Mutating a nanobody against an Ignavibacteria antitoxin subunit

The target was the antitoxin subunit of a toxin-antitoxin system from unclassified Ignavibacteria, or possibly one domain of it.

Target sequence: MSKEIIAEKIDLILESISIIHERMSKINSADQFVSSPFGIMLLDSIVIRLQIIGEQTKGIDKLDKLLLPKFPSVEWNKIMRLRDLISHHYEDIDYEDIDYEIVFQICKNELPRLTNELQKIKLELRDT

Starting binder, a 121-residue nanobody: QVQLVESGGGLVQAGGSLRLSCAASGFTRPIIGMHWYRQAPGKEREWVAAIFTVLGRTHYADSVKGRFTISRDNAKNTVYLQMNSLKPEDTAVYYCNVGADTNTPPFPEYWGQGTQVTVSA

The predicted pose of the binder on its target:
């Protein structure tokens, strides 16, 4: 049943957000991501989990294309493309750059709202 | 068993080149923050270069920018440091350092044994 798979994907996203929150508690500013070897490891760990969040959200949307649009306070296409959002692309050269300032802002400002909406979706899946 | 094995060090004249390798094995969790460090006699260990695991983006210490290139081979789980235009000041033991991405903090860090680079005038 697709509802069980969707609920499992939501749980993976929520777990990833919780781990990101713990990683973020180690720093006070975006510059700390690149000012030390420990910060670089934090950034790498956070980016890996942001990719998991994006891939699992894509998986939910593939299983039920009508579900996520019911919850429009989250920009779901933005979530599904998190890797692209946090990278700089130079179209006339093959160069990608992790914008650690954007990563910091997503983690501080966007993930709490995503958490709230995912909890609402889980409750709706149980009621249906 | 987790292992990091550096190789490729040696003696080279100033202006020469060397390529260091660090082969990682035994990891069950994603590797994060692949770094090269170096330590000259009587000095503190200093960071040299890093490569991110996801996008392959690189960072370099100012003292090596333009001369050193960090890269990796994902299939071999190996990171490389290409060192060009070597100077006597680059003489040091070079260490590979990585973290393992765990669900619990702090994530563990691993170090290789080091490989000696000696640049003669």
């Amino acid at each position: 049943m697709s509802k069980e798979i969707i609920a499992e994907k939501i749980d993976l996203i929520l777990e990833s957000i919780s781990i990101i929150h713990e990683r973020m508690s180690k720093i006070n500013s975006a510059d700390q991501f690149v000012s030390s070897p420990f910060g670089i490891m934090l950034l790498d760990s956070i980016v890996i989990r942001l990719q998991i969040i994006g891939e699992q959200t894509k998986g939910i949307d593939k299983l039920d294309k009508l579900l996520l649009p019911k919850f429009p306070s989250v920009e779901w296409n933005k979530i599904m493309r998190l890797r692209d959002l946090i990278s700089h692309h130079y179209e006339d050269i093959d160069y990608e750059d992790i914008d650690y300032e954007i990563v910091f802002q997503i983690c501080k400002n966007e993930l709490p709202r995503l958490t709230n909406e995912l909890q609402k979706i889980k409750l709706e899946l149980r009621d249906t | 068993q987790v292992q990091l094995v550096e190789s490729g060090g040696g003696l080279v004249q100033a202006g020469g080149s060397l390529r260091l390798s660090c082969a990682a094995s035994g990891f069950t969790r994603p590797i994060i923050g692949m770094h090269w460090y170096r330590q000259a006699p009587g000095k503190e260990r200093e960071w040299v270069a890093a490569i991110f695991t996801v996008l392959g983006r690189t960072h370099y210490a100012d003292s090596v920018k333009g001369r050193f290139t960090i890269s990796r081979d994902n299939a071999k789980n190996t990171v490389y440091l290409q060192m060009n235009s070597l100077k006597p000041e680059d003489t040091a033991v070079y260490y590979c350092n990585v973290g393992a991405d765990t669900n619990t903090p702090p994530f563990p860090e691993y170090w290789g044994q080091g490989t000696q680079v000696t640049v003669s005038a």

The site was mostly helical. It included the target's hydrophobic P37, F38, I40, M41, L42 and V47, its acidic D44, and its basic R23, K26 and R49. Residues were numbered sequentially along each chain, without an antibody scheme. All complexes were modeled, so structures and binding outcomes alike were predictions rather than measurements.

1. The first mutation was D to F at position 101, in CDR3. The aspartate had formed salt bridges with target R23 and R49 and a hydrogen bond to S45. With this mutation, predicted binding weakened sharply, and the starting design was retained. The variant could not be placed reliably on the target. Removing the charge that paired with the arginines was the likely cause, although the bulky ring may have contributed.

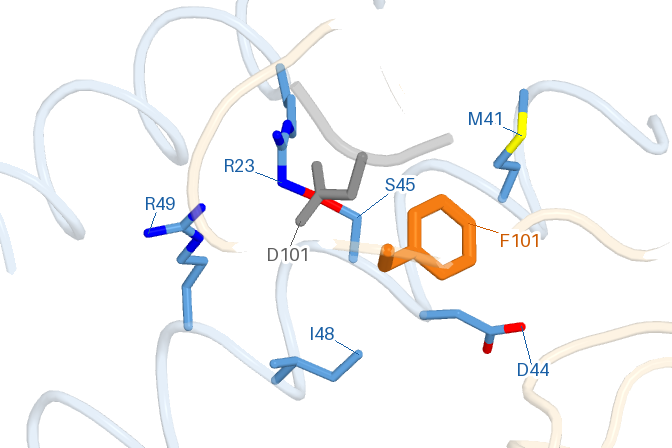
D to F at binder position 101, with the old side chain in gray, the new one in orange, and target residues including R23, S45 and R49 in blue. In every panel, a dashed line is a polar contact in that particular model; only those that persist from model to model count as bonds in the text.

2. D to E at position 101 lengthened the same partner of target R23, S45 and R49. If this mutation was made, binding was predicted to be better, and the variant became the best design so far. E101 kept the salt bridges and hydrogen bond and also packed against R49, while binder F107 gained contact with target S45. The extra methylene probably let the carboxylate reach the arginines more comfortably.

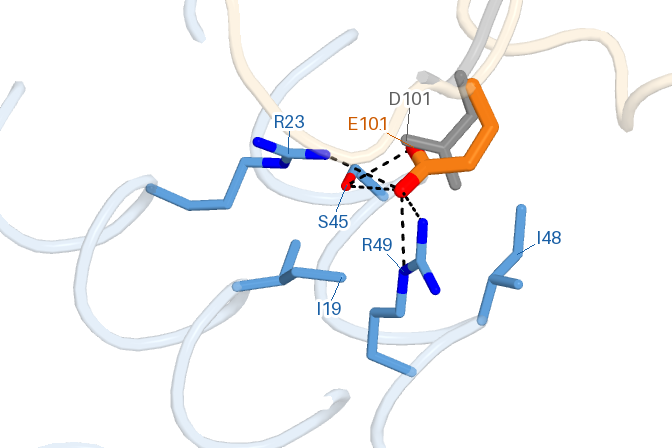
D to E at position 101, beside target R23, S45 and R49.

3. P to L at position 105 replaced a CDR3 proline that rested against target E22. This mutation was expected to raise affinity, and it was carried forward with E101. The leucine lay against target K26 and F38, although binder E101 lost its packing on target R49. The aromatic ring and the lysine's hydrocarbon stem plausibly offered leucine a suitable nonpolar surface.

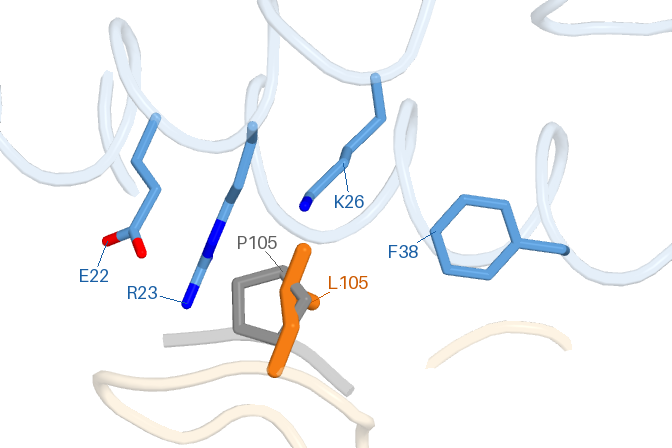
P to L at position 105, near target E22, K26 and F38.

4. F to K at position 107 altered a CDR3 residue nestled among target R23, F38, M41, L42 and S45. Predicted binding, given this mutation, dropped steeply, so F107 stayed. No dependable bound arrangement emerged. Lysine presumably fitted poorly because it replaced a broad ring with a positive charge, in a largely hydrophobic patch next to an arginine.

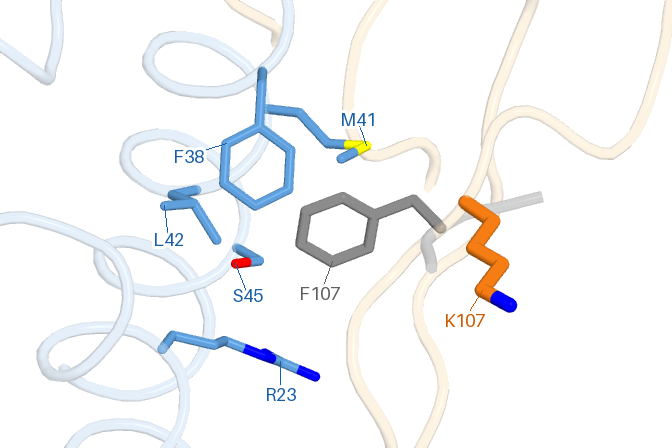
F to K at position 107, among target R23, F38, M41 and L42.

5. L to I at position 55 changed a CDR2 residue that only grazed target L43, V47 and Y90. Once mutated, the binder was predicted to bind much as before, and L55 was kept. The isoleucine touched target I98, apparently trading one modest hydrophobic contact for another.

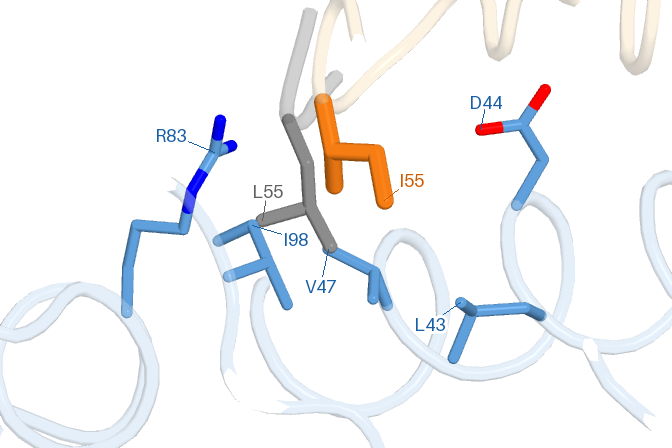
L to I at position 55, with target L43, V47 and I98.

6. F to M at position 107 substituted a flexible, nonpolar chain for the ring against target R23, F38, M41, L42 and S45. With methionine, computed binding weakened greatly, and the variant was set aside. Its placement was too uncertain to yield contacts. The result suggested that hydrophobic character alone was insufficient here.

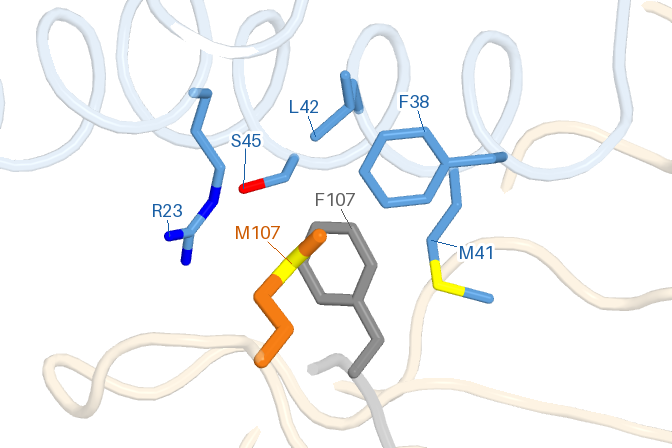
F to M at position 107, facing target F38, M41 and L42.

7. F to L at position 107 put a branched aliphatic side chain where the ring had met the target patch around F38, M41 and L42. If leucine was used, predicted binding was far poorer, and F107 again remained. This complex also lacked a trustworthy geometry. Together, the lysine, methionine and leucine results pointed to a need for phenylalanine's size or flat aromatic face.

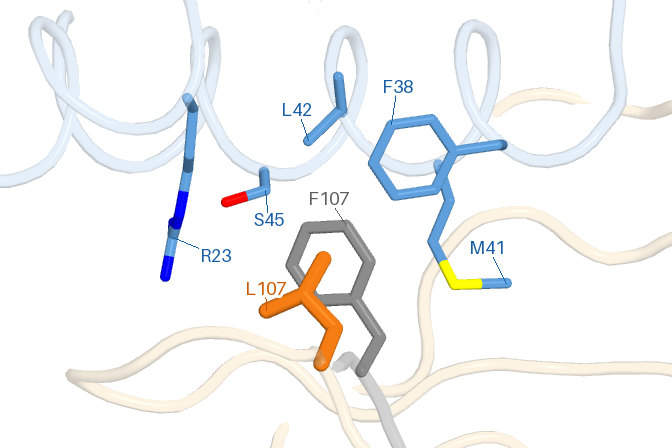
F to L at position 107, with target R23, F38, M41, L42 and S45.

8. F to N at position 52 removed a CDR2 ring that contacted target V34, I40, L43 and D44. The mutation was expected to raise affinity, and N52 joined E101 and L105 in the best design so far. The asparagine hydrogen-bonded to target D44 and the backbone of I40. Binder L55 also gained packing on target V47, and binder H59 on target I40. Clearing nonpolar bulk from beside D44 may have let the loop settle, whatever the hydrogen bonds added.

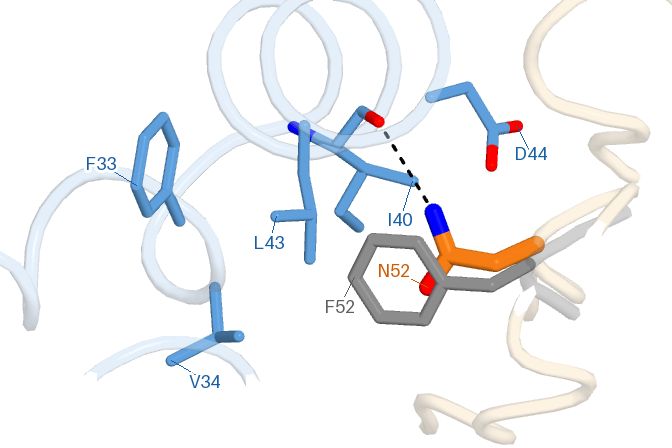
F to N at position 52, near target V34, I40, L43 and D44.

9. L to E at position 105 introduced an acid where leucine had lain against target K26 and F38. Modeled binding, given this mutation, dropped markedly, and L105 was retained. The glutamate formed a salt bridge with K26 but sat close to the target's negatively charged E22. The binder shifted, gaining some packing while losing contacts that included its G33 backbone hydrogen bond to target D44. Accommodating this long acidic side chain may have disturbed the wider interface.

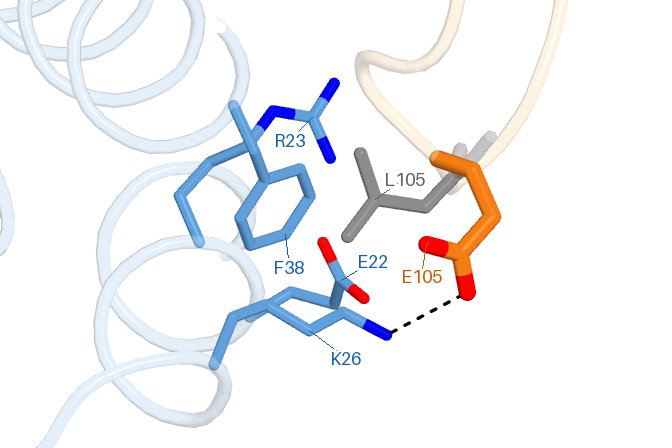
L to E at position 105, beside target E22, K26 and F38.

10. V to P at position 54 replaced a CDR2 valine that touched target V47. Once proline was in place, the binder was expected to bind as before, so V54 stayed. The proline contacted target D44 as well as V47, while binder I32 lost contact with target S45. Either compact nonpolar residue seemed adequate.

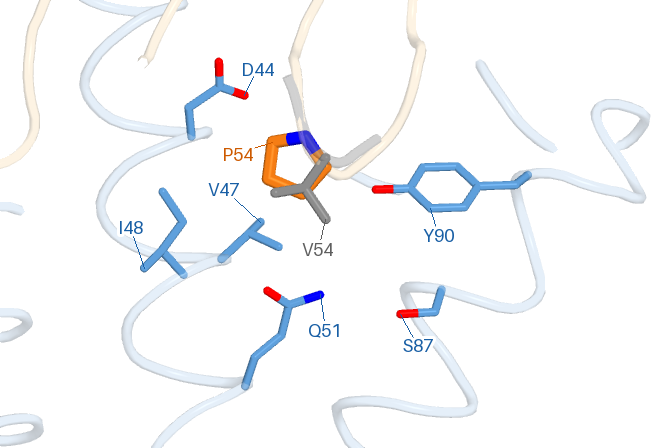
V to P at position 54, near target D44, V47 and I48.

11. T to G at position 53 changed a CDR2 residue that hydrogen-bonded to target D44 through both backbone and side chain. With glycine, predicted binding held steady, and T53 was kept. Only the backbone bond remained, which suggested that the threonine hydroxyl added little.

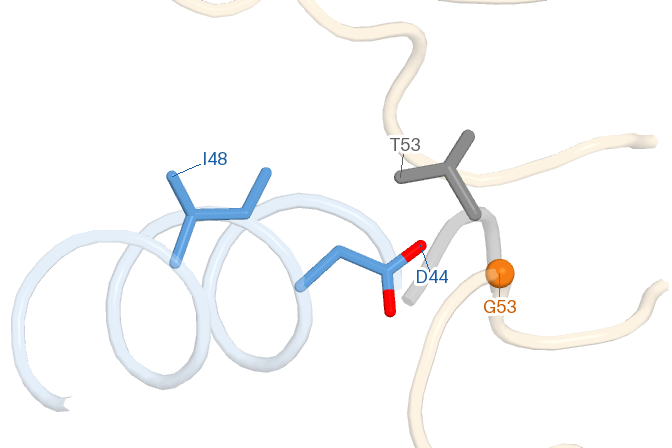
T to G at position 53, with target D44 and I48.

12. P to A at position 30 altered a CDR1 residue that just brushed target I48. If this mutation was made, binding was predicted to be comparable, and it was not carried forward. Alanine made the same faint contact, so the proline ring probably mattered little to the interface.

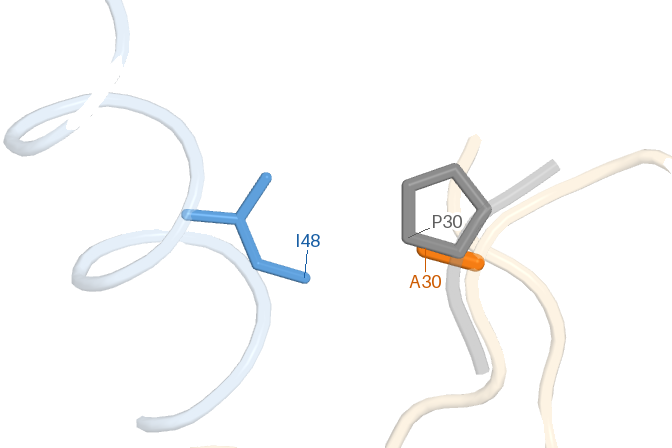
P to A at position 30, beside target I48.

13. L to D at position 105 exchanged the leucine on target K26 and F38 for a short acid. The mutation was expected to leave affinity intact, and L105 stayed. The aspartate formed a salt bridge with K26 and lay against target E22 despite their like charges. Packing was redistributed elsewhere: binder P30 and E101 gained target I48, for example, while binder F107 lost target L42 and S45. Negative charge alone therefore could not explain the glutamate result; the longer side chain and accompanying shift were likelier causes.

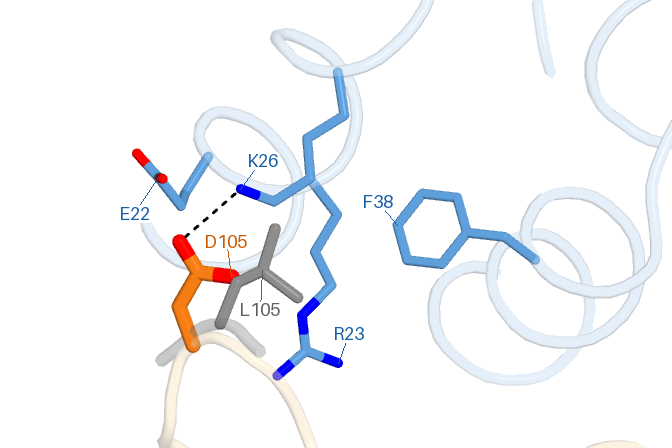
L to D at position 105, with target E22, K26 and F38.

14. I to L at position 31 changed a CDR1 residue with no consistent target contact. Computed binding, given this mutation, stayed level, and I31 was retained. The leucine skimmed target I48, and binder P30 now packed there too. These peripheral contacts were presumably too minor to matter.

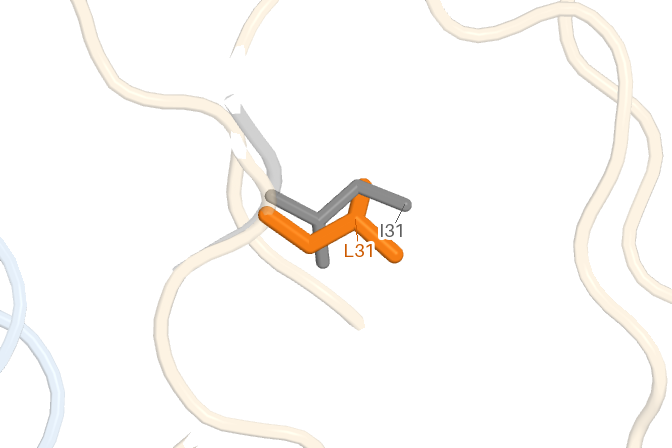
I to L at position 31, with no target residue near enough to draw.

15. R to G at position 57 removed a CDR2 side chain that formed a salt bridge with target D99 and leaned on Y100. Once mutated, the binder was predicted to bind about as well, and R57 was left in place. Glycine made no persistent target contact. The salt bridge may have contributed little because water competes effectively for exposed charges.

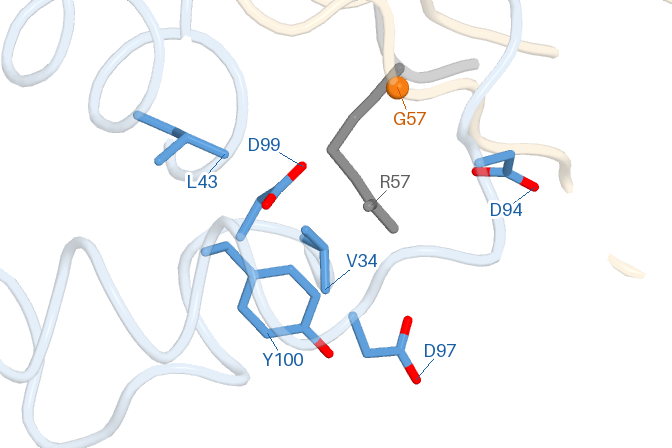
R to G at position 57, near target D97, D99 and Y100.

16. N to I at position 52 replaced the asparagine that hydrogen-bonded to target D44 and the I40 backbone. With isoleucine, predicted binding weakened, so N52 remained. The new side chain packed against target L43 and D44 without those bonds. Some contacts appeared elsewhere, but binder H59 lost target I40 and binder R57 lost target Y100. As with phenylalanine, nonpolar bulk beside the D44 carboxylate seemed unfavorable.

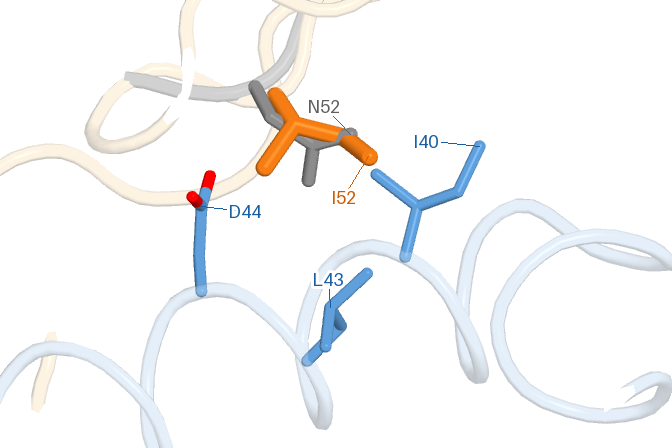
N to I at position 52, facing target I40, L43 and D44.

17. L to M at position 55 changed a leucine that by now packed against target L43, V47 and I86. If methionine was substituted, expected binding was comparable, and L55 was kept. Methionine held on to L43 and V47 and touched target D99 instead of I86. This position appeared to accept several hydrophobic shapes.

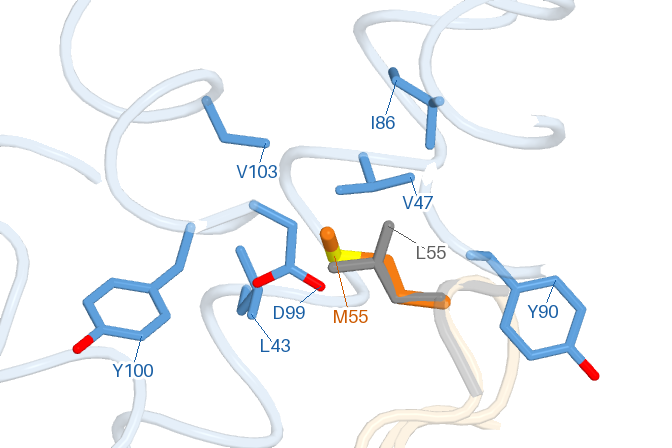
L to M at position 55, among target L43, V47, I86 and D99.

18. N to G at position 52 deleted the side chain that bonded to target I40 and D44. This mutation was expected to leave affinity about the same, and N52 was retained. Glycine made only glancing contact with those residues. Binder H35, A50 and H59 lost their packing on target I40, while binder V54 gained packing and a backbone hydrogen bond to target D44. The asparagine's bonds thus appeared replaceable, and avoiding hydrophobic bulk best explained the results at this position.

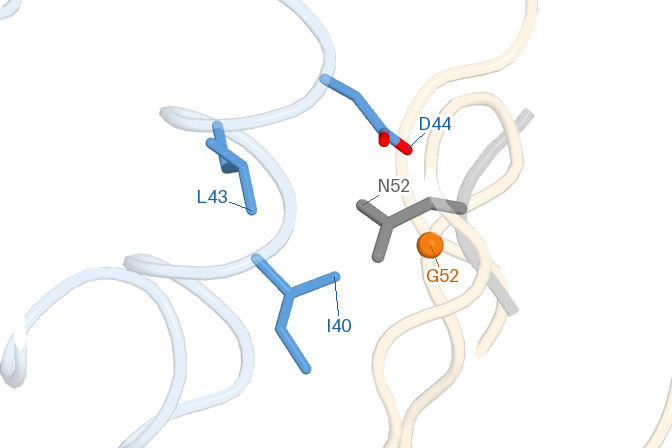
N to G at position 52, with target I40, L43 and D44.

The best design overall combined F to N at position 52, D to E at position 101 and P to L at position 105. It was predicted to bind far better than the starting nanobody, with moderate confidence in the modeled interface.

Final sequence: QVQLVESGGGLVQAGGSLRLSCAASGFTRPIIGMHWYRQAPGKEREWVAAINTVLGRTHYADSVKGRFTISRDNAKNTVYLQMNSLKPEDTAVYYCNVGAETNTLPFPEYWGQGTQVTVSA

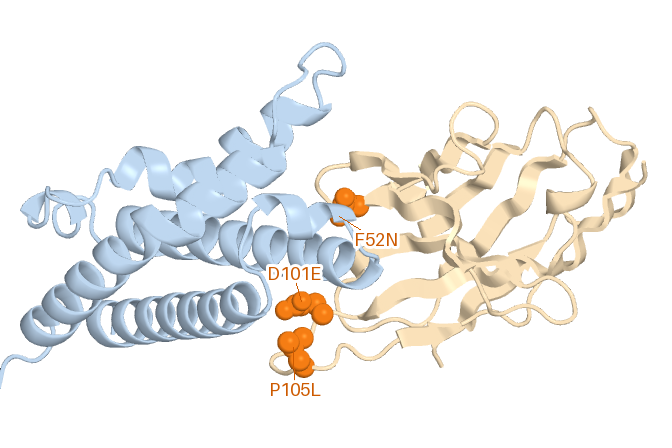
The whole final complex, with the target in pale blue, the binder in pale orange and the side chains that differ from the start as orange spheres.

The predictions favored a binder anchored through CDR3. Position 101 called for an acid to pair with target R23 and R49, with glutamate ahead of aspartate. Position 107 called for phenylalanine against target F38, M41 and L42. At position 105, leucine against target K26 and F38 improved on proline, and aspartate did about as well as leucine.

Around target D44, the predictions favored asparagine or glycine at binder position 52, alongside backbone hydrogen bonds from binder positions 33 and 53. Binder positions 30, 31, 53, 54, 55 and 57 tolerated the substitutions tried without a clear gain. The choices to avoid in the binder, as modeled, were phenylalanine at 101; lysine, methionine or leucine at 107; glutamate at 105; and bulky hydrophobic residues at 52.